# Mutating a nanobody against a bacterial four-helix bundle

The target was a bacterial four-helix bundle protein, or possibly one domain of it, and the binder was a 121-residue nanobody. All structures here were modeled, so every effect on binding is a prediction, not a measurement.

Target sequence: MNNDQKSKKFDLEERTLNFAKKIIDLVKILPKNSVNFEHISQIVRSSGSMGANYREANDALGKKDFYMRIKICRKESKETKFWLELILHNNTGLANQIEPLISEASEFIKIFSAILNKVV

Starting nanobody: QVQLVESGGGLVQAGGSLRLSCAASGFTFSIYIGAWYRQAPGKEREWVAAISKSGSRTRYADSVKGRFTISRDNAKNTVYLQMNSLKPEDTAVYYCNVLAIGYNYRAADYWGQGTQVTVSA

This is the structural model for those sequences.
Amino acid sequence: MNNDQKSKKFDLEERTLNFAKKIIDLVKILPKNSVNFEHISQIVRSSGSMGANYREANDALGKKDFYMRIKICRKESKETKFWLELILHNNTGLANQIEPLISEASEFIKIFSAILNKVV
Amino acid sequence: QVQLVESGGGLVQAGGSLRLSCAASGFTFSIYIGAWYRQAPGKEREWVAAISKSGSRTRYADSVKGRFTISRDNAKNTVYLQMNSLKPEDTAVYYCNVLAIGYNYRAADYWGQGTQVTVSA
Repeated sequence: MNNDQKSKKFDLEERTLNFAKKIIDLVKILPKNSVNFEHISQIVRSSGSMGANYREANDALGKKDFYMRIKICRKESKETKFWLELILHNNTGLANQIEPLISEASEFIKIFSAILNKVV
Repeated sequence: QVQLVESGGGLVQAGGSLRLSCAASGFTFSIYIGAWYRQAPGKEREWVAAISKSGSRTRYADSVKGRFTISRDNAKNTVYLQMNSLKPEDTAVYYCNVLAIGYNYRAADYWGQGTQVTVSA
């Protein structure tokens, strides 16, 4: 029995894309004020960049290039978490919508860190 | 547990062909990057070819371009090197190298034991 044929394959490309879509959904419901506008600009960039760089990592032709791309993914995931925490601070009435995104950003940090901490 | 096993090496005359296989066993991880390296006696190990996870992108060292083809079969966790128009200069131990990432996102860099390719004049 082949585990790859029986197992639900994880698809980090899809997961990062879905996360970026959820960030867009959050942006649509944020109150329009100057602080939120600045945070929106930053988080749309960082969350999109995380997914885009992961797709580039999957197309790498060398281990050095692959790990360099994953390091960028980790940087962007950490940055996205930071912006989400600031957005939560300024929009506490939306905690139910923001906190799951902070949790997912934390999971991405763990995932990219795990990839970078290879064992062999 | 986890092993890369090269096969397909041997003795061949110049102008001949060999196909190397690198079969991964003992795990269910996805292979992200496949590569072949070679080391001739008294020389440093050199990169020969690489293939991306999907197999859609490949790259070759100038010394083998047009003669060697790297490919992969992800269902079998196997990477191949088709070597055509072999020259005595291709004589070396050939090593498979892969980057594999598991279900828990742990990454591992694996090397095979090597397979000897000898090309006689």

Residues are numbered sequentially along each chain, not by an antibody scheme. The starting design used all three of its binding loops. In CDR1, Tyr32 lay against target Asn58 and Phe66, while Ile33 covered the target's Ala60–Gly62 loop. In CDR2, Ser52 and Arg57 met target Asp59. CDR3 stretched across target Phe10, Lys63, Phe66, Tyr67 and the C-terminal region around Ile115.

Each variant was made from, and compared with, the best design so far, called the parent sequence.

## 1. K53R

K53R was predicted to be damaging. In CDR2, Lys53 had only grazed target Asn58, whereas arginine hydrogen-bonded to its backbone and also engaged Asp59. However, the nanobody shifted: its Tyr32 left target Phe66, its Tyr105 left Ile111, and its Arg57 approached the like-charged target Arg69. These costs may have outweighed the local gain.

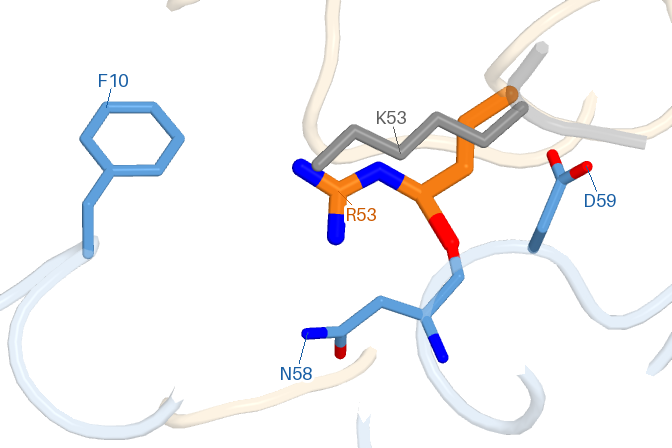
K53R near target Phe10, Asn58 and Asp59, with the old side chain in gray, the new one in orange and target residues in blue. Here and below, any dashes link polar atoms that lie close in one sampled model; a bond that most other predictions lack is treated as absent in the text.

## 2. I33P/L99F

This pair was predicted to be severely damaging, and no reliable binding pose emerged. Binder Ile33 had covered target Ala60, Leu61 and Gly62, while Leu99 in CDR3 had nestled against Lys63, Phe66 and Tyr67. Proline restricts the backbone and phenylalanine needs more room than leucine, so either could have been responsible.

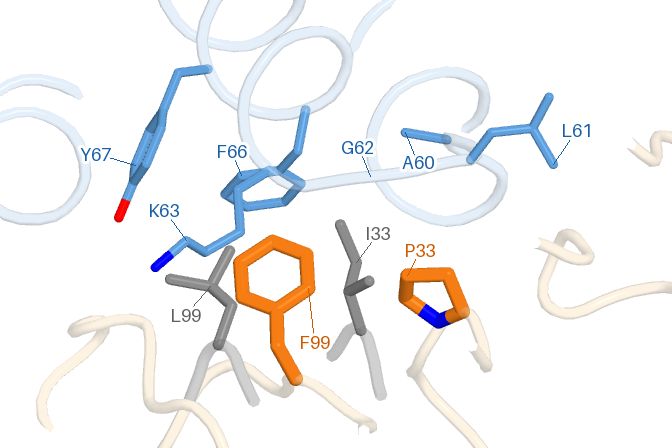
I33P/L99F beside target Ala60 to Lys63, Phe66 and Tyr67.

## 3. L99S/Y110P

The prediction for L99S/Y110P was also severely damaging, with no dependable complex. Serine removed most of the nonpolar surface that Leu99 had offered the target's aromatic rings. Binder Tyr110 had no consistent target contact, but proline there might have distorted the base of CDR3.

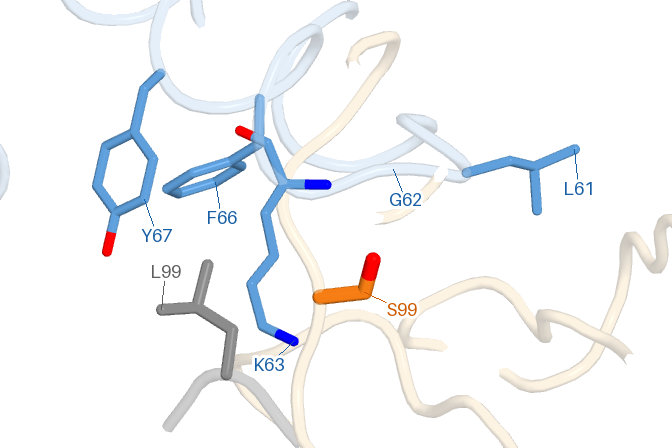
L99S overlaid on the parent pose, near target Lys63, Phe66 and Tyr67.

## 4. Y105K

Y105K was predicted to be damaging, though with some doubt. In CDR3, Tyr105 had rested on target Phe10 and Ile111 and formed a backbone hydrogen bond with Ile115. Lysine held no lasting contact, and the pose moved. A flexible, charged side chain was probably a poor substitute for a ring on this hydrophobic patch.

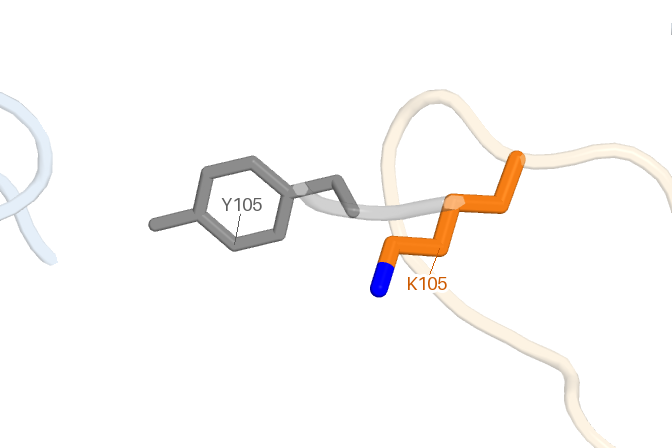
Y105K, with no target residue close enough to be drawn.

## 5. L99Y/G102S

Together, these CDR3 mutations were predicted to be severely damaging. Leu99 had fitted against target Lys63, Phe66 and Tyr67, and Gly102 had brushed Phe10, but the variant could not be placed with confidence. Tyrosine may have crowded the site, or the loop may have needed glycine's flexibility.

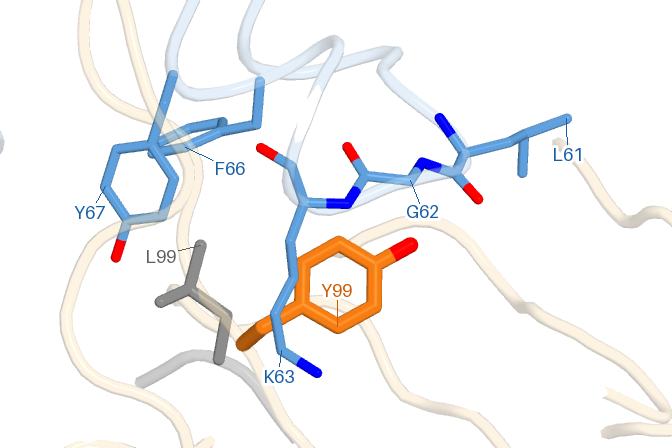
L99Y overlaid on the parent pose, near target Lys63, Phe66 and Tyr67.

## 6. A108P

A108P alone was predicted to be severely damaging and left the pose uncertain. Binder Ala108 had made only glancing contact with target Lys118 and Val119, too little to explain the result. Proline plausibly bent CDR3 between Ala107 and Asp109, both of which engaged the target.

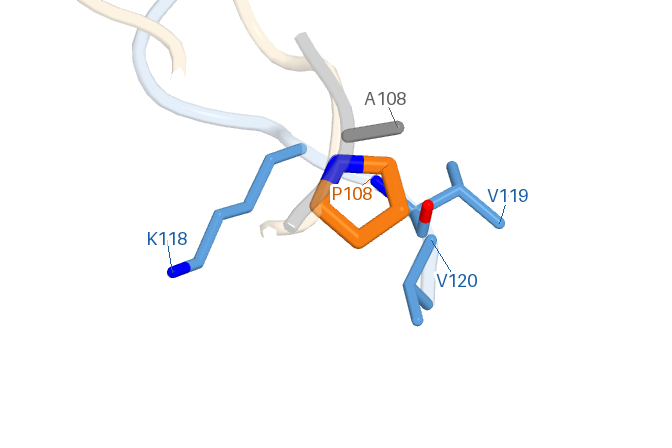
A108P overlaid on the parent pose, beside target Lys118, Val119 and Val120.

## 7. I51Y/S52R

These neighboring CDR2 mutations were predicted to be severely damaging, yielding no trustworthy pose. Ile51 had scarcely reached target Leu61, while Ser52 had sat against Asp59. Arginine might seem a natural partner for aspartate, but both replacements added bulk, perhaps more than this region could hold.

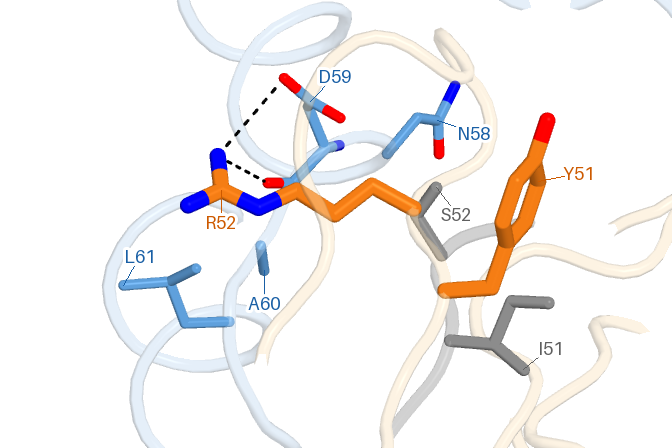
I51Y/S52R near target Asn58, Asp59, Ala60 and Leu61.

## 8. N104E

N104E was predicted to be probably damaging. Asn104 in CDR3 had no persistent partner, and the glutamate gained a hydrogen bond from its backbone to target Lys118, but no salt bridge. Meanwhile the nanobody moved and its Tyr32 lost target Phe66, which may have canceled any benefit.

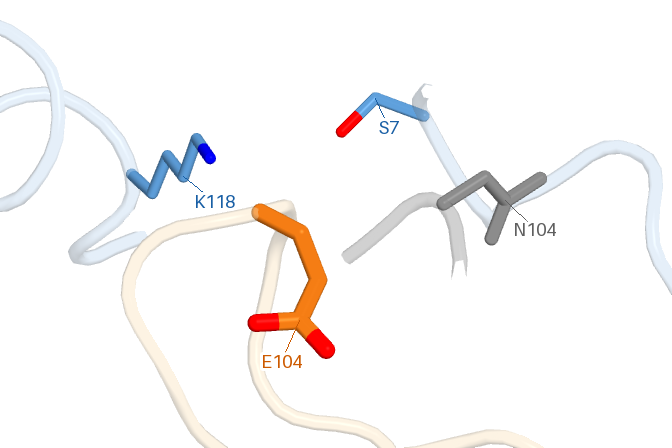
N104E near target Ser7 and Lys118.

## 9. D109K

The charge reversal D109K was predicted to be damaging. Asp109 in CDR3 had formed salt bridges with target Lys63 and Lys118. Lysine kept neither, presumably because like charges repel. In the shifted pose, binder Tyr32 and Tyr105 also lost their packing against target Phe66 and Ile111, respectively.

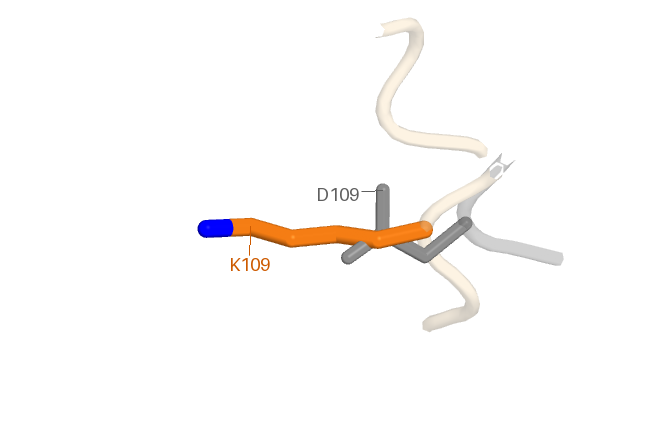
D109K, with no target residue near enough to appear.

## 10. Y32M

Y32M was predicted to be advantageous and became the parent sequence. Tyr32 in CDR1 had hydrogen-bonded to target Tyr54 and touched Asn58 and Phe66, while methionine kept only Phe66. Elsewhere, binder Lys53 gained a backbone hydrogen bond with target Asn58, Tyr105 reached Leu12, and Ala107 reached Tyr67. The slimmer, flexible side chain may have let the other loops settle more closely, repaying the lost hydrogen bond.

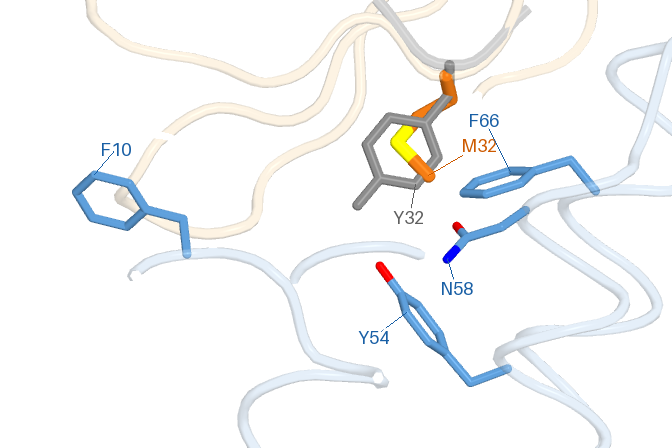
Y32M among target Phe10, Tyr54, Asn58 and Phe66.

## 11. K53R/N104D

This combination was predicted to be advantageous and was carried forward with Y32M. Binder Lys53 had contacted only target Asn58. Arginine hydrogen-bonded to Ser7, Tyr54 and Asn58 and formed a salt bridge with Asp11, a network suited to its broad, charged guanidinium group. Binder Asp104, like the asparagine before it, merely skimmed target Ala114.

The contacts pointed to Arg53, although the two mutations were not separated in this background. K53R had been unfavorable beside Tyr32, so Met32 may have opened access to target Tyr54 and its neighbors.

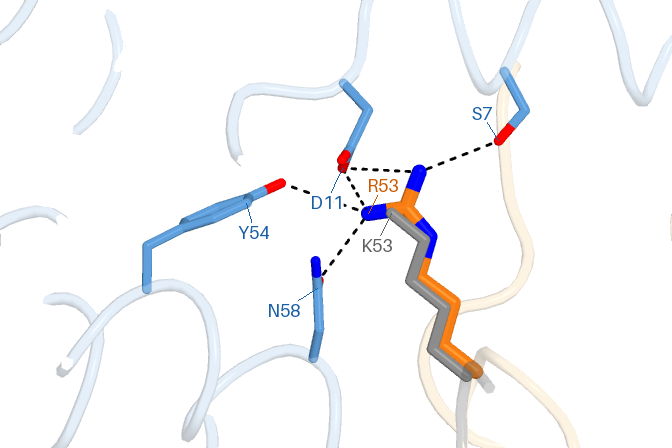
K53R with target Ser7, Asp11, Tyr54 and Asn58.

## 12. Y103S/A108Y

Y103S/A108Y was predicted to be tolerated, with no clear gain, so the parent sequence stayed. In CDR3, serine kept Tyr103's contact with target Phe10 but lost Lys6. Tyr108 leaned on target Val119, which alanine had hardly reached. Either both changes mattered little or they offset each other.

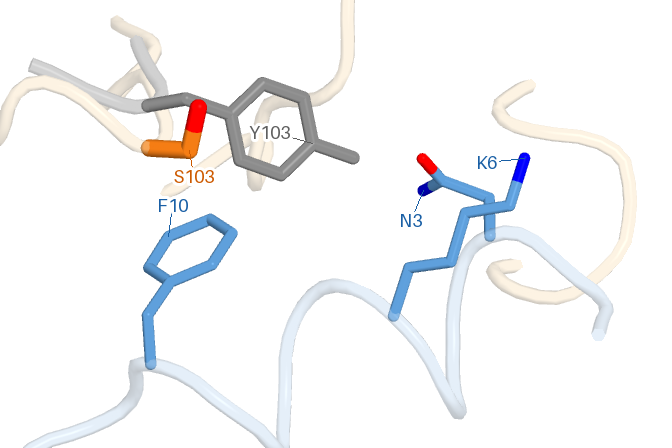
Y103S near target Asn3, Lys6 and Phe10.

## 13. R53V

Replacing binder Arg53 with valine was predicted to be damaging. Valine still touched target Asn58 and bonded to it through the backbone, but the links to Ser7, Tyr54 and Asp11 disappeared. Binder Tyr103 also lost target Phe10. This single mutation supported the inference that arginine's reach and polar tip mattered in this parent sequence.

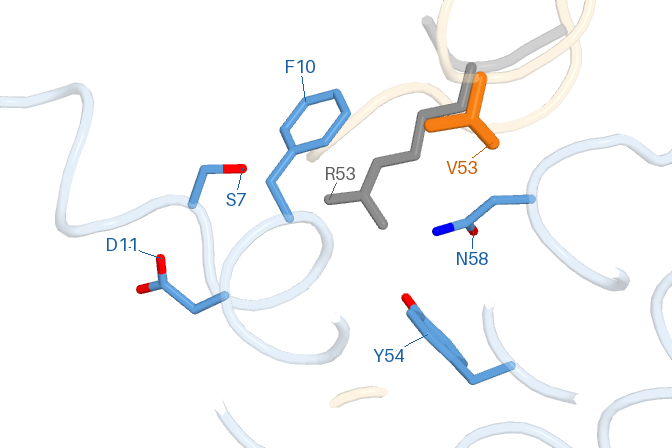
R53V facing target Ser7, Phe10, Asp11, Tyr54 and Asn58.

## 14. R106K

The conservative mutation R106K was predicted to be neutral and was not kept. Arg106 in CDR3 had lain loosely beside target Ala114, Ile115 and Asn117, whereas lysine rested on Ala114. Neither formed a salt bridge, which may explain why they were interchangeable.

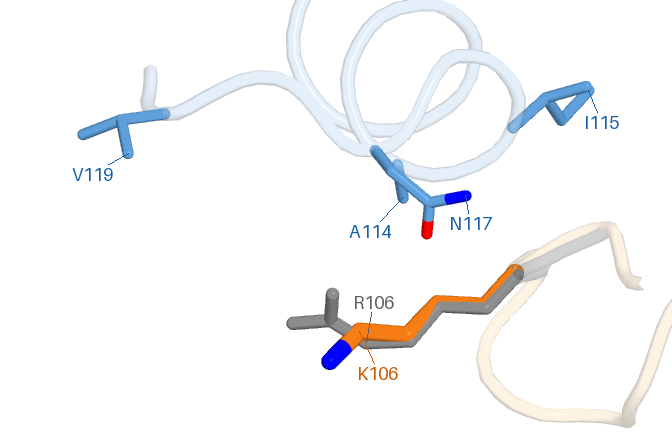
R106K beside target Ala114, Ile115, Asn117 and Val119.

## 15. S30T

S30T was predicted to be tolerated, leaving the parent sequence in place. Ser30 in CDR1 had been at the fringe of target Ser7, and threonine found no regular partner. Added contacts elsewhere, including binder Ile101 with target Phe66, brought no evident benefit.

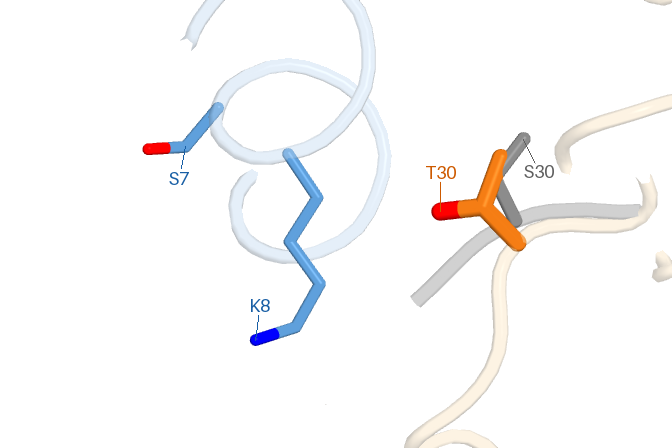
S30T near target Ser7 and Lys8.

## 16. Y103E/A108Y

This pair was also predicted to be tolerated and was not adopted. Like serine, glutamate at binder position 103 retained target Phe10 and lost Lys6, forming no salt bridge despite their opposite charges. Binder Tyr108 again met target Val119. At least alongside A108Y, position 103 did not appear to need a ring.

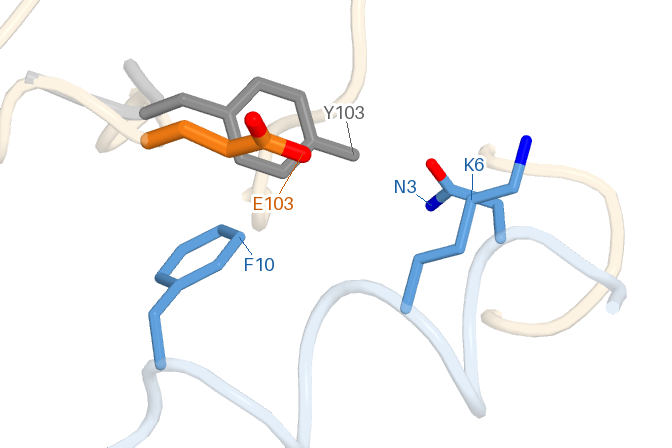
Y103E near target Asn3, Lys6 and Phe10.

## 17. S52H

S52H was predicted to be severely damaging. Binder Ser52 had fitted against target Asp59, and with histidine no credible pose was found. Together with the earlier variant carrying S52R, this suggested that the position had little room for a large side chain.

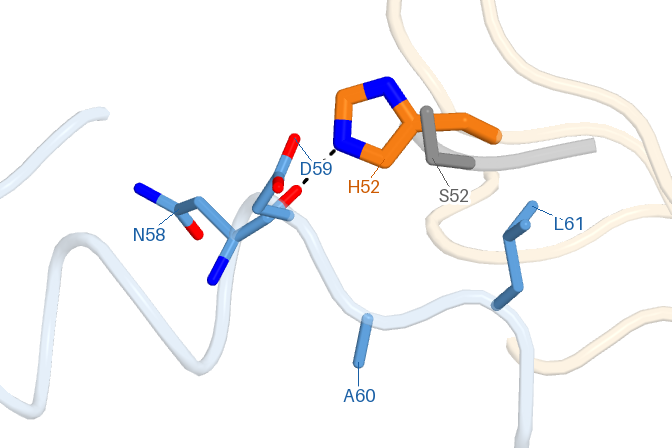
S52H beside target Asn58, Asp59, Ala60 and Leu61.

## What the target favored

The best design was Y32M/K53R/N104D. It was predicted to be far better than the starting nanobody, and its interface was modeled with confidence.

Final nanobody: QVQLVESGGGLVQAGGSLRLSCAASGFTFSIMIGAWYRQAPGKEREWVAAISRSGSRTRYADSVKGRFTISRDNAKNTVYLQMNSLKPEDTAVYYCNVLAIGYDYRAADYWGQGTQVTVSA

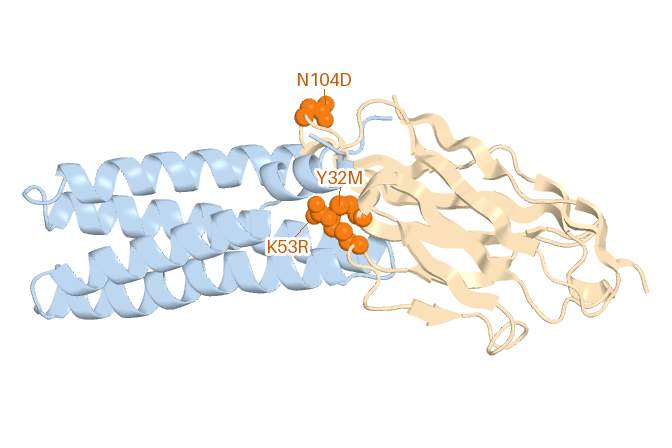
The final complex, with the target in pale blue, the nanobody in pale orange and the mutated side chains as orange spheres.

The predictions favored a flexible, nonpolar methionine at binder position 32 against target Phe66. With Met32 and Asp104 present, they favored arginine at 53, reaching target Ser7, Asp11, Tyr54 and Asn58. They also favored a small residue at 52 beside target Asp59, an aromatic ring at 105 over Phe10, Leu12 and Ile111, and an acidic residue at 109 opposite Lys63.

Binder Ile33 on the target's Ala60–Gly62 loop and Leu99 against Lys63, Phe66 and Tyr67 supplied further nonpolar packing. Both looked worth keeping, although they were only ever changed alongside another mutation. Binder positions 30, 103 and 106 appeared more forgiving.

The predictions argued against bulk at binder position 52, valine at 53, lysine at 109 and probably at 105, and proline at 108. They also cautioned against judging a mutation by its new hydrogen bonds alone, since K53R and probably N104E were unfavorable in the starting design, where each shifted the nanobody and pulled its Tyr32 off target Phe66.